# A nanobody against a 4'-phosphopantetheinyl transferase domain

The target is a 4'-phosphopantetheinyl transferase domain-containing protein from Gammaproteobacteria.

Target sequence: MQDLHLWLCSRHNIANSDHFKRQVLSRYTGVAPQDWRFSLGQHGKPGLLDSLRPLDFNLSHSGDWLACAVTAGTVVGLDLERYDPDRDVMKLARRYFQADEIVALQACGKVDQIARFYDYWTLKEARIKARGAALGLELESSGFKLDFPANAGGVTGLGEIRENPDDLANQAYYCVLDPVAAYRLAICWLRPAGVLPRLRLFELRGADQSEREPSQLLRAVSTPG

Starting nanobody, numbered sequentially along the chain: DVQLQESGGGLVQAGGSLRLSCAASGSIVDSFVTGWWRQAPGKEREFVARIISGGIKDLADSVKGRFTISIDSAENTLALQMNRLKPEDTAVYYCFAARGKRYWGQGTQVTVSS

Folding the sequences together gives this model.
Amino acid sequence: MQDLHLWLCSRHNIANSDHFKRQVLSRYTGVAPQDWRFSLGQHGKPGLLDSLRPLDFNLSHSGDWLACAVTAGTVVGLDLERYDPDRDVMKLARRYFQADEIVALQACGKVDQIARFYDYWTLKEARIKARGAALGLELESSGFKLDFPANAGGVTGLGEIRENPDDLANQAYYCVLDPVAAYRLAICWLRPAGVLPRLRLFELRGADQSEREPSQLLRAVSTPG
Amino acid sequence: DVQLQESGGGLVQAGGSLRLSCAASGSIVDSFVTGWWRQAPGKEREFVARIISGGIKDLADSVKGRFTISIDSAENTLALQMNRLKPEDTAVYYCFAARGKRYWGQGTQVTVSS
């Protein structure tokens, strides 16, 4: 089992995204957030990036919220999105999604359509952030089959995510969360087959933290294999 | 708050071995990072070895192949096995744990005579 840490912070509880990054990542080092320098080992202090190896992390922000995923020994990507109720989600889906995803989205009632769009959008973005810098991936280069309701009401079980095509050397694992009302968050985690991470969820308020149970926010996961 | 207590330091001849131990008052396996840093006289504290959440081990280049880091979950202790010690390894060794806040032990002296 490997840990995957998800950090959430309201923008009202932190000065900016750089301060958020410093607060989160310094928790994995012996150096206080304010003492970090962004250098490759110059000036007598280690650079922040040098001190974080072998960690990987990815940041995202939307609206009033910041998110950071942290893991060790592998690659992670995440995407956080606040719903935009004025967005023409079908227009974007026709441009960027695979045909079966468009059909699934068209089958949603209007209330569910926006939420389901952001399920797909955040999954695709998280995948690209984890895999795509080296491969030049596009939003339509993967598709997802989602076996869970678009909205949280009435659902008591953890849903299932399946990616298609699944032909890359490193297996991608996904989860989708409802971190805050009118937001969607997806994480893509790359590792050898057979093991899902243990997800730990933290909320940051300035320098203070609290741990939350992921089951309260977790909507769906991919299964190994 | 977590309290950390190091033990196992002492005087040893070059080529010898020591095993440092760190007892913790809180769960070491739930820490984000736990490990060992050291400080030689007149120098800044430097990284030696750590275990990152999920069990990934990371060692400084200067100690790779000589030092081994481990956790004993049953005893809730962190250990550093130091083999083939050199005079350059002489320092105060500090146990470190990060669980959001950062916690340091008081340090234990390791002295390697030539």
């Amino acid at each position: 089992m490997q840990d995957l840490h998800l950090w959430l912070c309201s923008r009202h509880n932190i000065a900016n995204s750089d301060h958020f990054k410093r607060q989160v990542l310094s928790r994995y080092t012996g150096v206080a957030p304010q003492d970090w320098r962004f250098s490759l080992g110059q000036h007598g202090k280690p650079g922040l990036l040098d001190s974080l190896r072998p960690l990987d992390f990815n940041l995202s922000h939307s609206g009033d919220w910041l998110a950071c995923a942290v893991t060790a020994g592998t690659v992670v990507g995440l995407d956080l999105e606040r719903y935009d109720p004025d967005r023409d989600v079908m227009k974007l889906a026709r441009r960027y999604f695979q045909a079966d995803e468009i059909v699934a989205l068209q089958a949603c009632g209007k209330v569910d359509q926006i939420a389901r769009f952001y399920d797909y959008w955040t999954l695709k973005e998280a995948r690209i952030k984890a895999r795509g810098a080296a491969l030049g991936l596009e939003l339509e280069s993967s598709g997802f089959k989602l076996d869970f309701p678009a909205n949280a009401g009435g659902v008591t079980g953890l849903g299932e995510i399946r990616e298609n095509p699944d032909d890359l050397a490193n297996q991608a694992y996904y989860c989708v969360l409802d971190p805050v009302a009118a937001y969607r968050l997806a994480i893509c985690w790359l590792r050898p087959a057979g093991v899902l991470p243990r997800l730990r969820l933290f909320e940051l308020r300035g320098a203070d933290q609290s741990e939350r149970e992921p089951s309260q926010l977790l909507r769906a996961v991919s299964t190994p294999g | 708050d977590v309290q950390l207590q190091e033990s196992g330091g002492g005087l040893v001849q070059a080529g010898g071995s020591l095993r440092l131990s760190c007892a913790a008052s809180g769960s070491i396996v739930d820490s984000f990072v736990t490990g060992w840093w050291r400080q030689a006289p007149g120098k800044e504290r430097e990284f030696v070895a750590r275990i990152i959440s999920g069990g990934i081990k990371d060692l400084a280049d200067s100690v790779k192949g000589r030092f081994t880091i481990s956790i004993d979950s049953a005893e809730n202790t962190l250990a550093l096995q130091m083999n083939r010690l050199k005079p350059e390894d002489t320092a105060v060794y500090y146990c470190f744990a990060a669980r959001g806040k950062r916690y340091w032990g008081q340090g234990t002296q390791v002295t390697v005579s030539s």

Every structure and binding outcome here is a prediction from modeled complexes, not a measurement.

## The three binding loops

Consider Ile52→Phe in CDR2 with Arg99→Asn in CDR3. Relative to the starting design, predicted affinity is raised greatly. The start has no reliable placement on the target, whereas here Phe52 rests against the target's Pro54, Leu55 and Ala72, and Asn99 hydrogen-bonds to its Arg200. An aromatic ring suits that nonpolar patch, and removing a positive charge near an arginine may also help, but we can't divide the credit. This mutant becomes the parent, our best design so far and the base for further swaps.

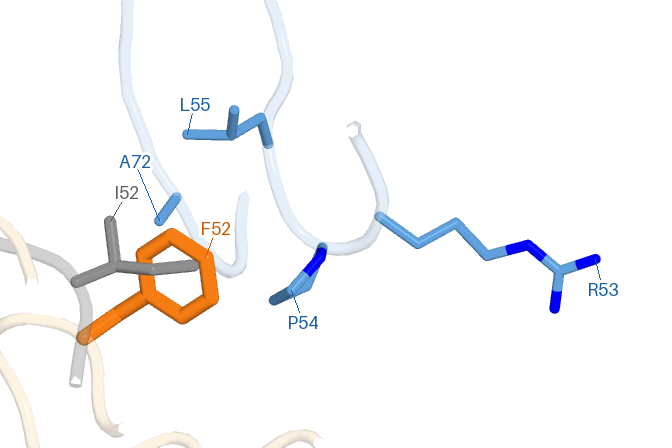
Ile52→Phe beside Pro54, Leu55 and Ala72, with the old side chain gray, the new one orange and target residues blue. Each close-up shows one of several predicted models, with close polar atoms joined by dashes; some don't hold up in repeat predictions, and the text doesn't count them.

Our calculations indicate that Asp30→Phe in CDR1 with Ser53→Arg in CDR2 strongly disfavors complex formation. In the parent, Asp30 forms a salt bridge and a backbone hydrogen bond with the target's Arg198, while Ser53 nestles against the target's Asp3 and bonds to its backbone. The mutant cannot be placed with confidence. Phenylalanine has no charge to offer, and arginine may be too bulky for the serine's spot. We keep the parent.

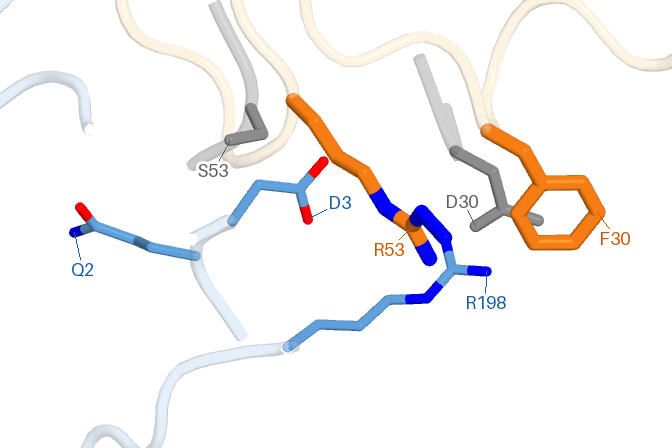
Ser53→Arg and Asp30→Phe near the target's Gln2, Asp3 and Arg198.

With Phe32→Leu in CDR1 and Gly100→Asn in CDR3, predicted affinity decreases sharply. Phe32 lies among the target's Asp3, His5, Tyr28, Leu55, Val70, Thr71 and Ala72, a largely nonpolar pocket between strands and a helix. Leucine reaches only His5, Tyr28 and Leu55. Asn100 keeps glycine's backbone bond to the target's Gln209 and adds contacts with its Arg27 and Phe202, but the binder's Asn99 lets go of Arg200. An underfilled pocket plausibly outweighs the additions.

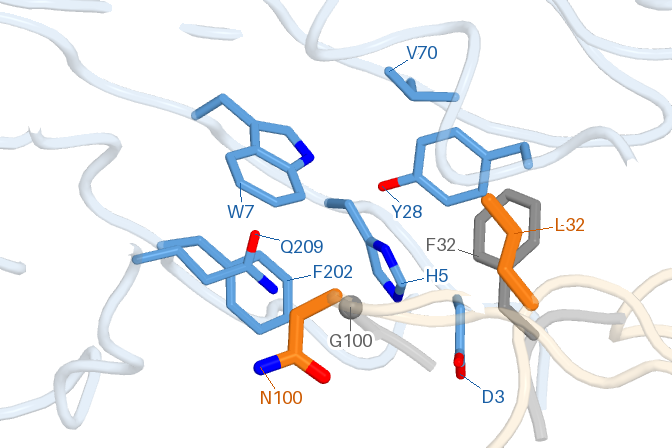
Phe32→Leu and Gly100→Asn among the target's Asp3, His5, Tyr28, Val70, Phe202 and Gln209.

Mutant Phe32→Arg with Ser53→Pro, modeled against the target: a large loss in predicted affinity. No dependable arrangement emerges. Arginine would bring a charge into the pocket the ring fills, and proline lacks the hydroxyl serine can offer the target's Asp3. Either could be responsible.

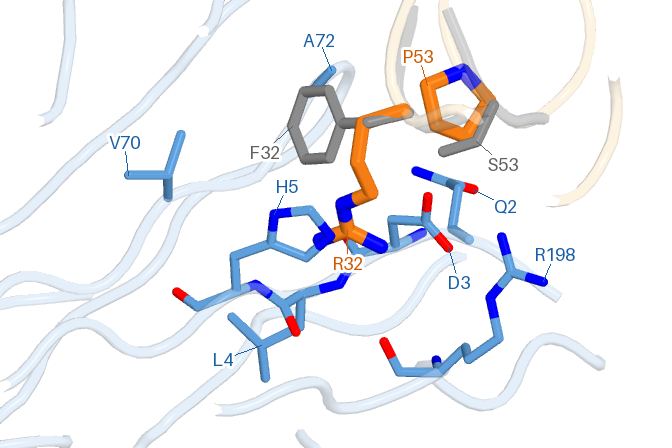
Phe32→Arg and Ser53→Pro laid onto the parent's pose, near the target's Asp3, His5, Val70 and Ala72.

If I had to sum up the prediction for Phe52→Ile with Arg102→Ser in a word, it'd be worse. Isoleucine still meets the target's Pro54, Leu55 and Ala72, though perhaps less snugly. In CDR3, Arg102 lies along the target's Arg27 and bonds to the backbone of its Thr29, while serine only grazes Arg27. It may be too short to work along this helix.

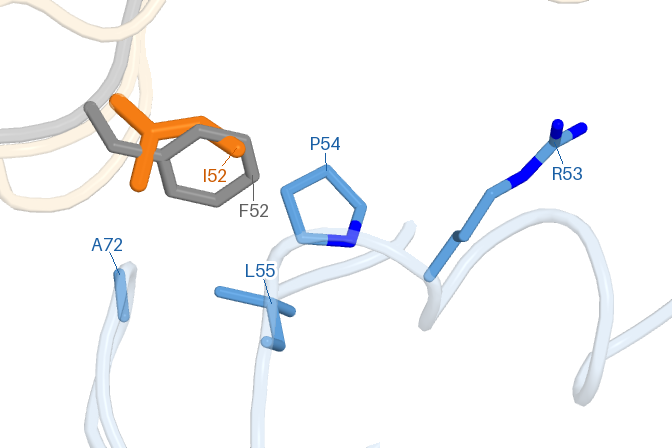
Phe52→Ile beside the target's Arg53, Pro54, Leu55 and Ala72.

Consider Phe32→Ser, Arg50→Gln and Ser53→Lys together. Relative to the parent, predicted affinity is lowered a great deal, and the binder's position becomes uncertain. The parent's Arg50, in CDR2, hydrogen-bonds to the backbone of the target's Ser51 and Arg53, a reach glutamine may not match. Serine would also leave the Phe32 pocket mostly empty, and lysine could crowd the target's Asp3.

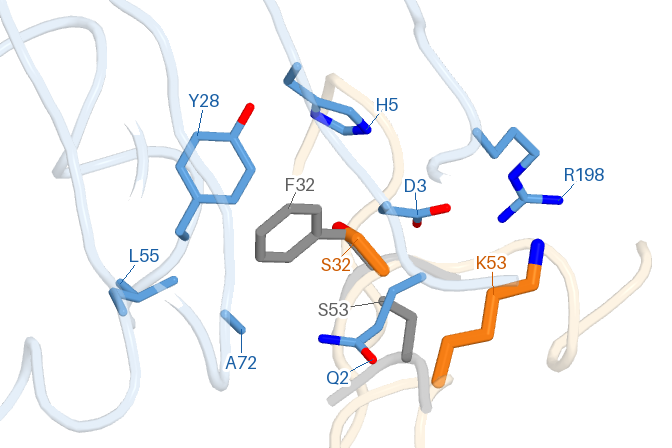
Phe32→Ser and Ser53→Lys laid onto the parent's pose, near the target's Asp3, His5, Tyr28 and Leu55.

Our calculations indicate that Phe52→Ile with Asn99→Leu weighs heavily against complex formation. The ring leaves the target's Pro54 patch, and leucine's side chain cannot replace asparagine's hydrogen bond to the target's Arg200. Like the start, which also lacks both residues, this mutant has no convincing docked position.

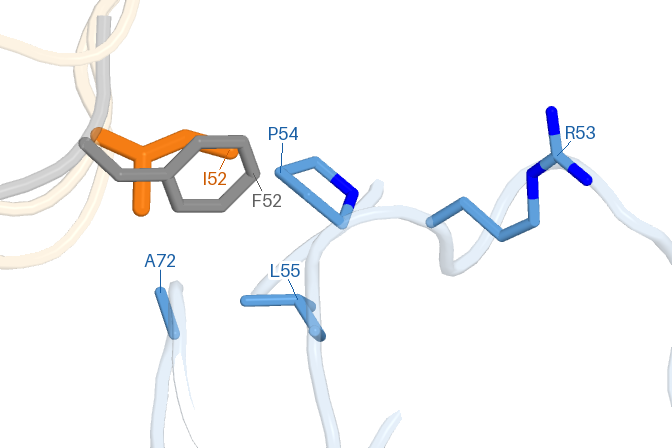
Phe52→Ile next to the target's Pro54, Leu55 and Ala72.

For the mutant carrying Phe52→Ile, Asn99→Val and Arg102→Gln, predicted affinity drops steeply. Ile52 touches the target's Pro54 and Ala72 but misses Leu55, and Val99 merely brushes Arg200, where asparagine made a hydrogen bond. Gln102 stays against the target's Arg27 and trades the backbone of Thr29 for that of Ser26. The thinner contacts at binder positions 52 and 99 look the likelier causes.

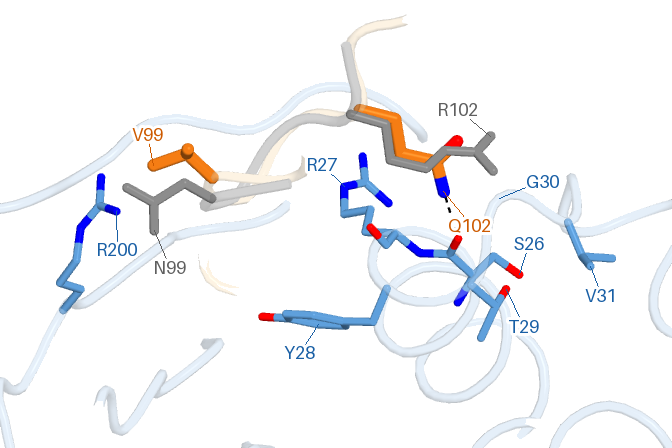
Arg102→Gln and Asn99→Val near the target's Ser26, Arg27, Thr29 and Arg200.

## CDR1 and the edges of the interface

Mutant Asp30→Tyr, Phe32→His and Asn99→Thr, set against the target: a large computed loss in affinity. The model cannot settle on a complex. Tyrosine gives up the charge that pairs with the target's Arg198, histidine is a smaller, more polar ring for the pocket, and threonine may fall short of the target's Arg200.

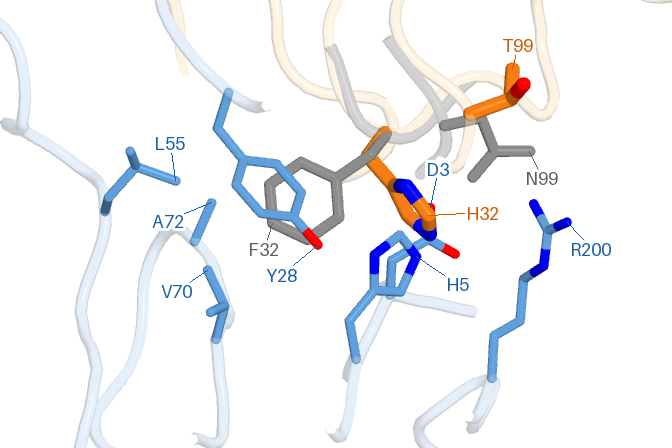
Phe32→His and Asn99→Thr laid onto the parent's pose, near the target's His5, Tyr28, Leu55 and Arg200.

In a word, the prediction for Gly54→Asn with Gly100→Ser is worse. In CDR2, residue 54 only skims the target's Met1 and Gln2 either way. Ser100 meets the target's Trp7, Phe202 and Gln209, but its backbone bond moves from Gln209 to Arg27, and the binder's Ser53 loses hold of Asp3. Glycine allows backbone shapes that other residues resist, so these swaps may nudge the loops out of place.

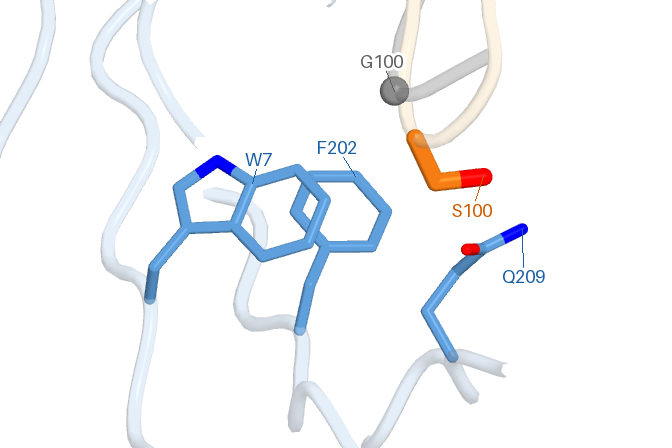
Gly100→Ser beside the target's Trp7, Phe202 and Gln209.

Now consider Phe32→Lys with Gly54→Met. Against the parent, predicted affinity is much lower. The binder docks differently: Lys32 lies outside the pocket, on the target's Thr29 and Gly30, while Met54 leaves the target's N-terminus for its Trp7, Arg27, Tyr28 and Phe202. The new contacts apparently do not make up for the arrangement that is lost.

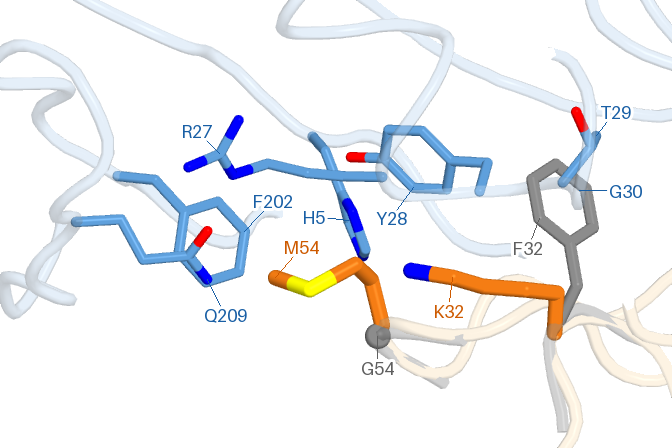
Phe32→Lys and Gly54→Met, with the parent laid onto the new pose, near the target's Tyr28, Thr29, Gly30 and Phe202.

## CDR3 and the CDR2 patch

Our calculations indicate that Lys101→Arg with Arg102→Gln favors complex formation. Lys101 simply leans on the target's Gln209; arginine also hydrogen-bonds to its backbone. Gln102 exchanges the bond to the target's Thr29 for bonds to the backbone of Ser26 and Arg27, and a neutral amide may sit more comfortably beside Arg27 than another positive charge. Elsewhere, the binder's Asn99 gains a bond to His5 and its Trp104 slips off Gly30. We saw Gln102 in a much weaker mutant, so a swap's companions matter. This is our new parent.

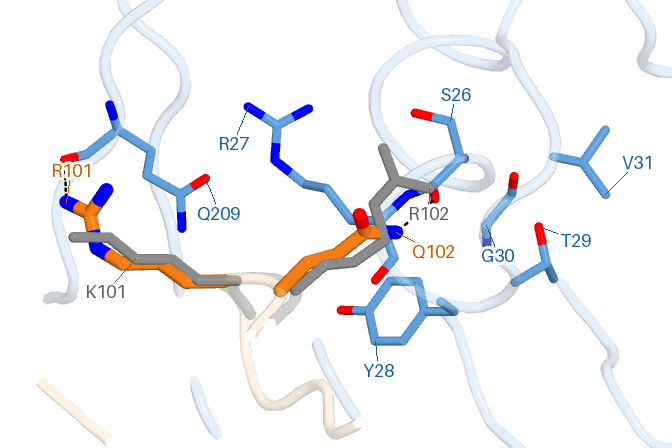
Arg102→Gln and Lys101→Arg near the target's Ser26, Arg27, Thr29 and Gln209.

With Phe52→Ile and Lys57→Thr, both in CDR2, expected affinity decreases sharply. Isoleucine touches the same target residues as the ring, and residue 57 has no lasting contact before or after, so the local contacts explain little. Farther away, the binder's Phe32 loses a backbone bond to Asp3, and its Arg101 loses the bond to Gln209. The ring may help seat the whole nanobody, though Thr57 could also disturb the loop.

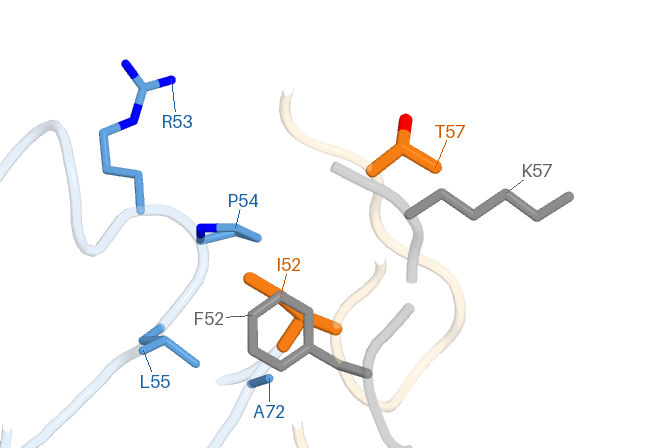
Phe52→Ile against the target's Pro54, Leu55 and Ala72.

Mutant Ile56→Ser in CDR2 with Phe96→Lys in CDR3: a large loss in modeled affinity. The parent's Ile56 covers the target's Pro54 and Gly73, and Phe96 lightly touches the target from Arg27 to Gly30. Both swaps replace nonpolar surface with polar groups, and the mutant finds no trustworthy placement.

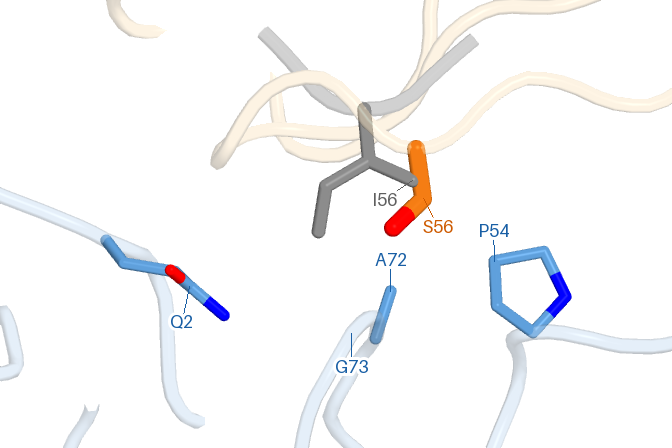
Ile56→Ser near the target's Gln2, Pro54, Ala72 and Gly73.

## Beside Arg198 and along the helix

If I had to sum up the prediction for Val29→Ser, Ser31→Phe and Ala98→Ser in a word, it'd be better. In CDR1, Val29 only brushes the target's Arg198, whereas Ser29 bonds to it through its own backbone. In CDR3, Ser98 turns a glancing contact into a hydrogen bond to the backbone of the target's Arg27. Residue 31 remains marginal, near the target's Asp3 and Arg198. The new bonds plausibly account for the gain, even though the binder's Asn99 loses its bonds to His5 and Arg200. We carry all three swaps forward as the parent.

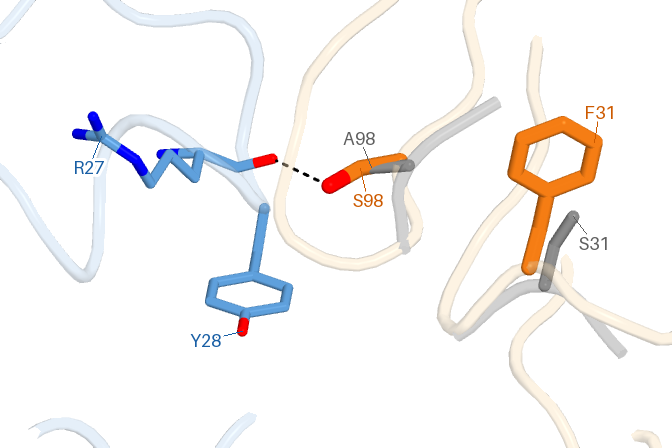
Ala98→Ser and Ser31→Phe, with the target's Arg27 and Tyr28.

Consider Phe32→His with Phe52→Ser. Predicted affinity falls far below the parent's, and no reliable complex forms in the model. The pocket by the target's Tyr28 and the patch at its Pro54 share Leu55 and Ala72, so these smaller, polar side chains probably weaken one continuous nonpolar contact.

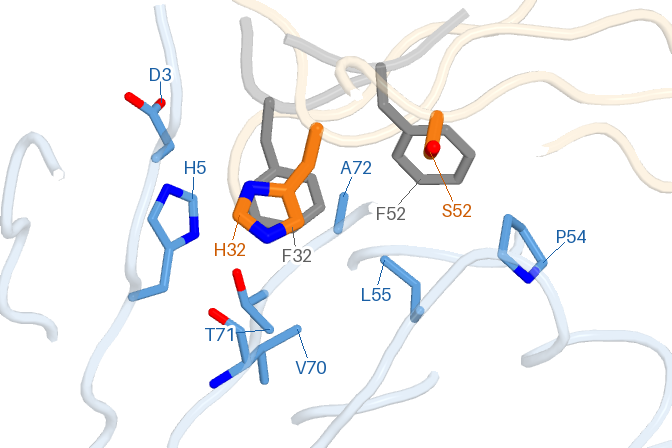
Phe32→His and Phe52→Ser near the target's His5, Pro54, Leu55, Val70 and Ala72.

Our calculations indicate that Asp30→Leu with Gln102→Asn disfavors complex formation. Leucine makes a backbone bond to the target's Arg198, but aspartate's salt bridge there and its backbone bond to Arg200 are gone. The binder's Val33 also loses touch with Tyr28. Since Asn102 preserves the bond to the target's Ser26 backbone and rests on Arg27, the missing charge is the likelier cause.

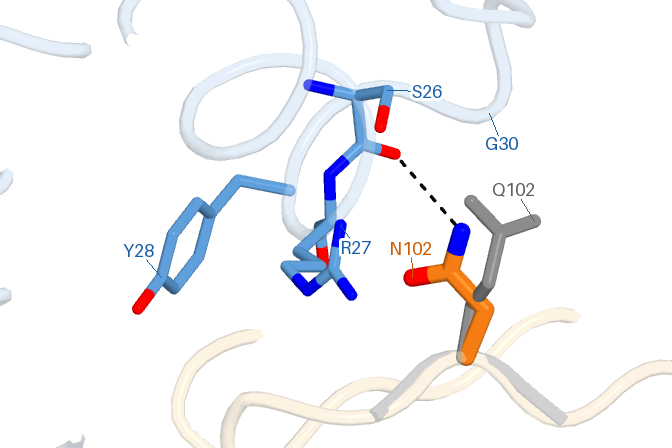
Gln102→Asn beside the target's Ser26, Arg27, Tyr28 and Gly30.

For the mutant with Ser29→Gly, Phe31→Ile and Ser98→Asp, predicted affinity decreases. The binder moves to another site. Gly29 makes no steady contact, Ile31 grazes the target's Arg87, and Asp98 pairs with its Arg95 and hydrogen-bonds to its Tyr96. Both serines' original bonds are lost, and the new salt bridge apparently does not compensate. The parent stands.

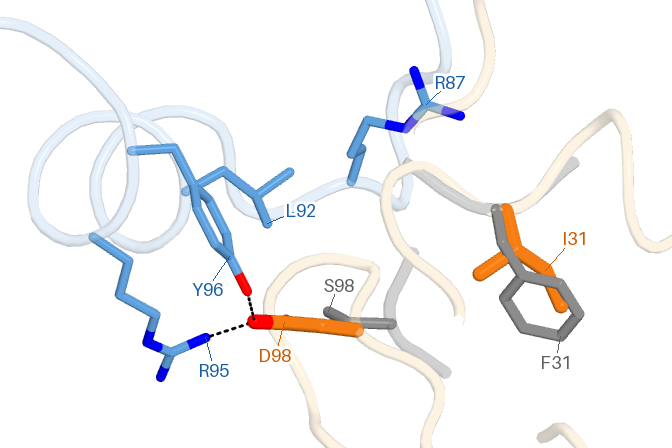
Ser98→Asp and Phe31→Ile, with the parent laid onto the new pose, near the target's Arg87, Leu92, Arg95 and Tyr96.

## What the target wants

The best design overall carries Val29→Ser, Ser31→Phe, Ile52→Phe, Ala98→Ser, Arg99→Asn, Lys101→Arg and Arg102→Gln. It is predicted to bind far better than the start, with a confidently modeled interface.

Final sequence: DVQLQESGGGLVQAGGSLRLSCAASGSISDFFVTGWWRQAPGKEREFVARIFSGGIKDLADSVKGRFTISIDSAENTLALQMNRLKPEDTAVYYCFASNGRQYWGQGTQVTVSS

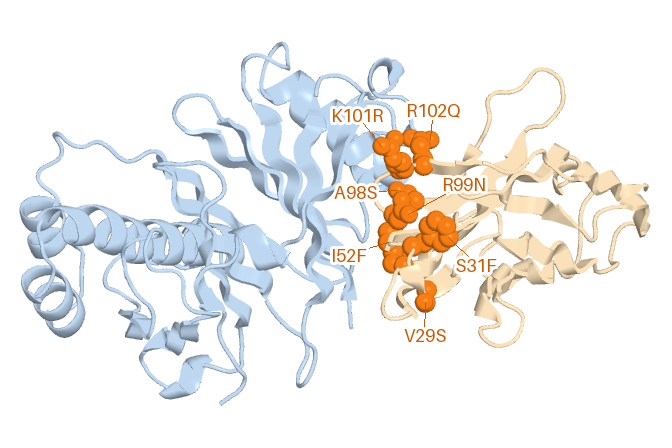
The final complex, with the target pale blue, the binder pale orange and side chains that differ from the start as orange spheres.

The predictions favor an aromatic center: the binder's Phe32 in the pocket lined by the target's His5, Tyr28, Leu55, Val70 and Ala72, and its Phe52 on the adjoining Pro54 patch. The binder's Ile56 extends that nonpolar contact, while its Val33, Trp37, Phe96 and Trp104 cover the target from Tyr28 to Gly30.

Around this center, they favor an acid at binder position 30 for the target's Arg198, and hydrogen bonds that mostly involve backbone. The binder's Ser29 reaches Arg198, its Arg50 reaches Ser51 and Arg53, and its Ser53 holds Asp3. In CDR3, Ser98 and Gln102 bond to the target's helix at Arg27 and Ser26, and Gly100 and Arg101 engage Gln209. The binder's Phe31 and Asn99 make no firm contact in the final model, so their value is unclear.

The predictions argue against replacing Phe32 or Phe52 with smaller or polar residues, removing the charge at 30, or putting long side chains at 53. They also lean against replacing the glycines at 54 and 100, even when that adds contacts. Because every mutant combines swaps, these preferences are inferences, best supported at binder positions 32 and 52, where the pattern recurs most.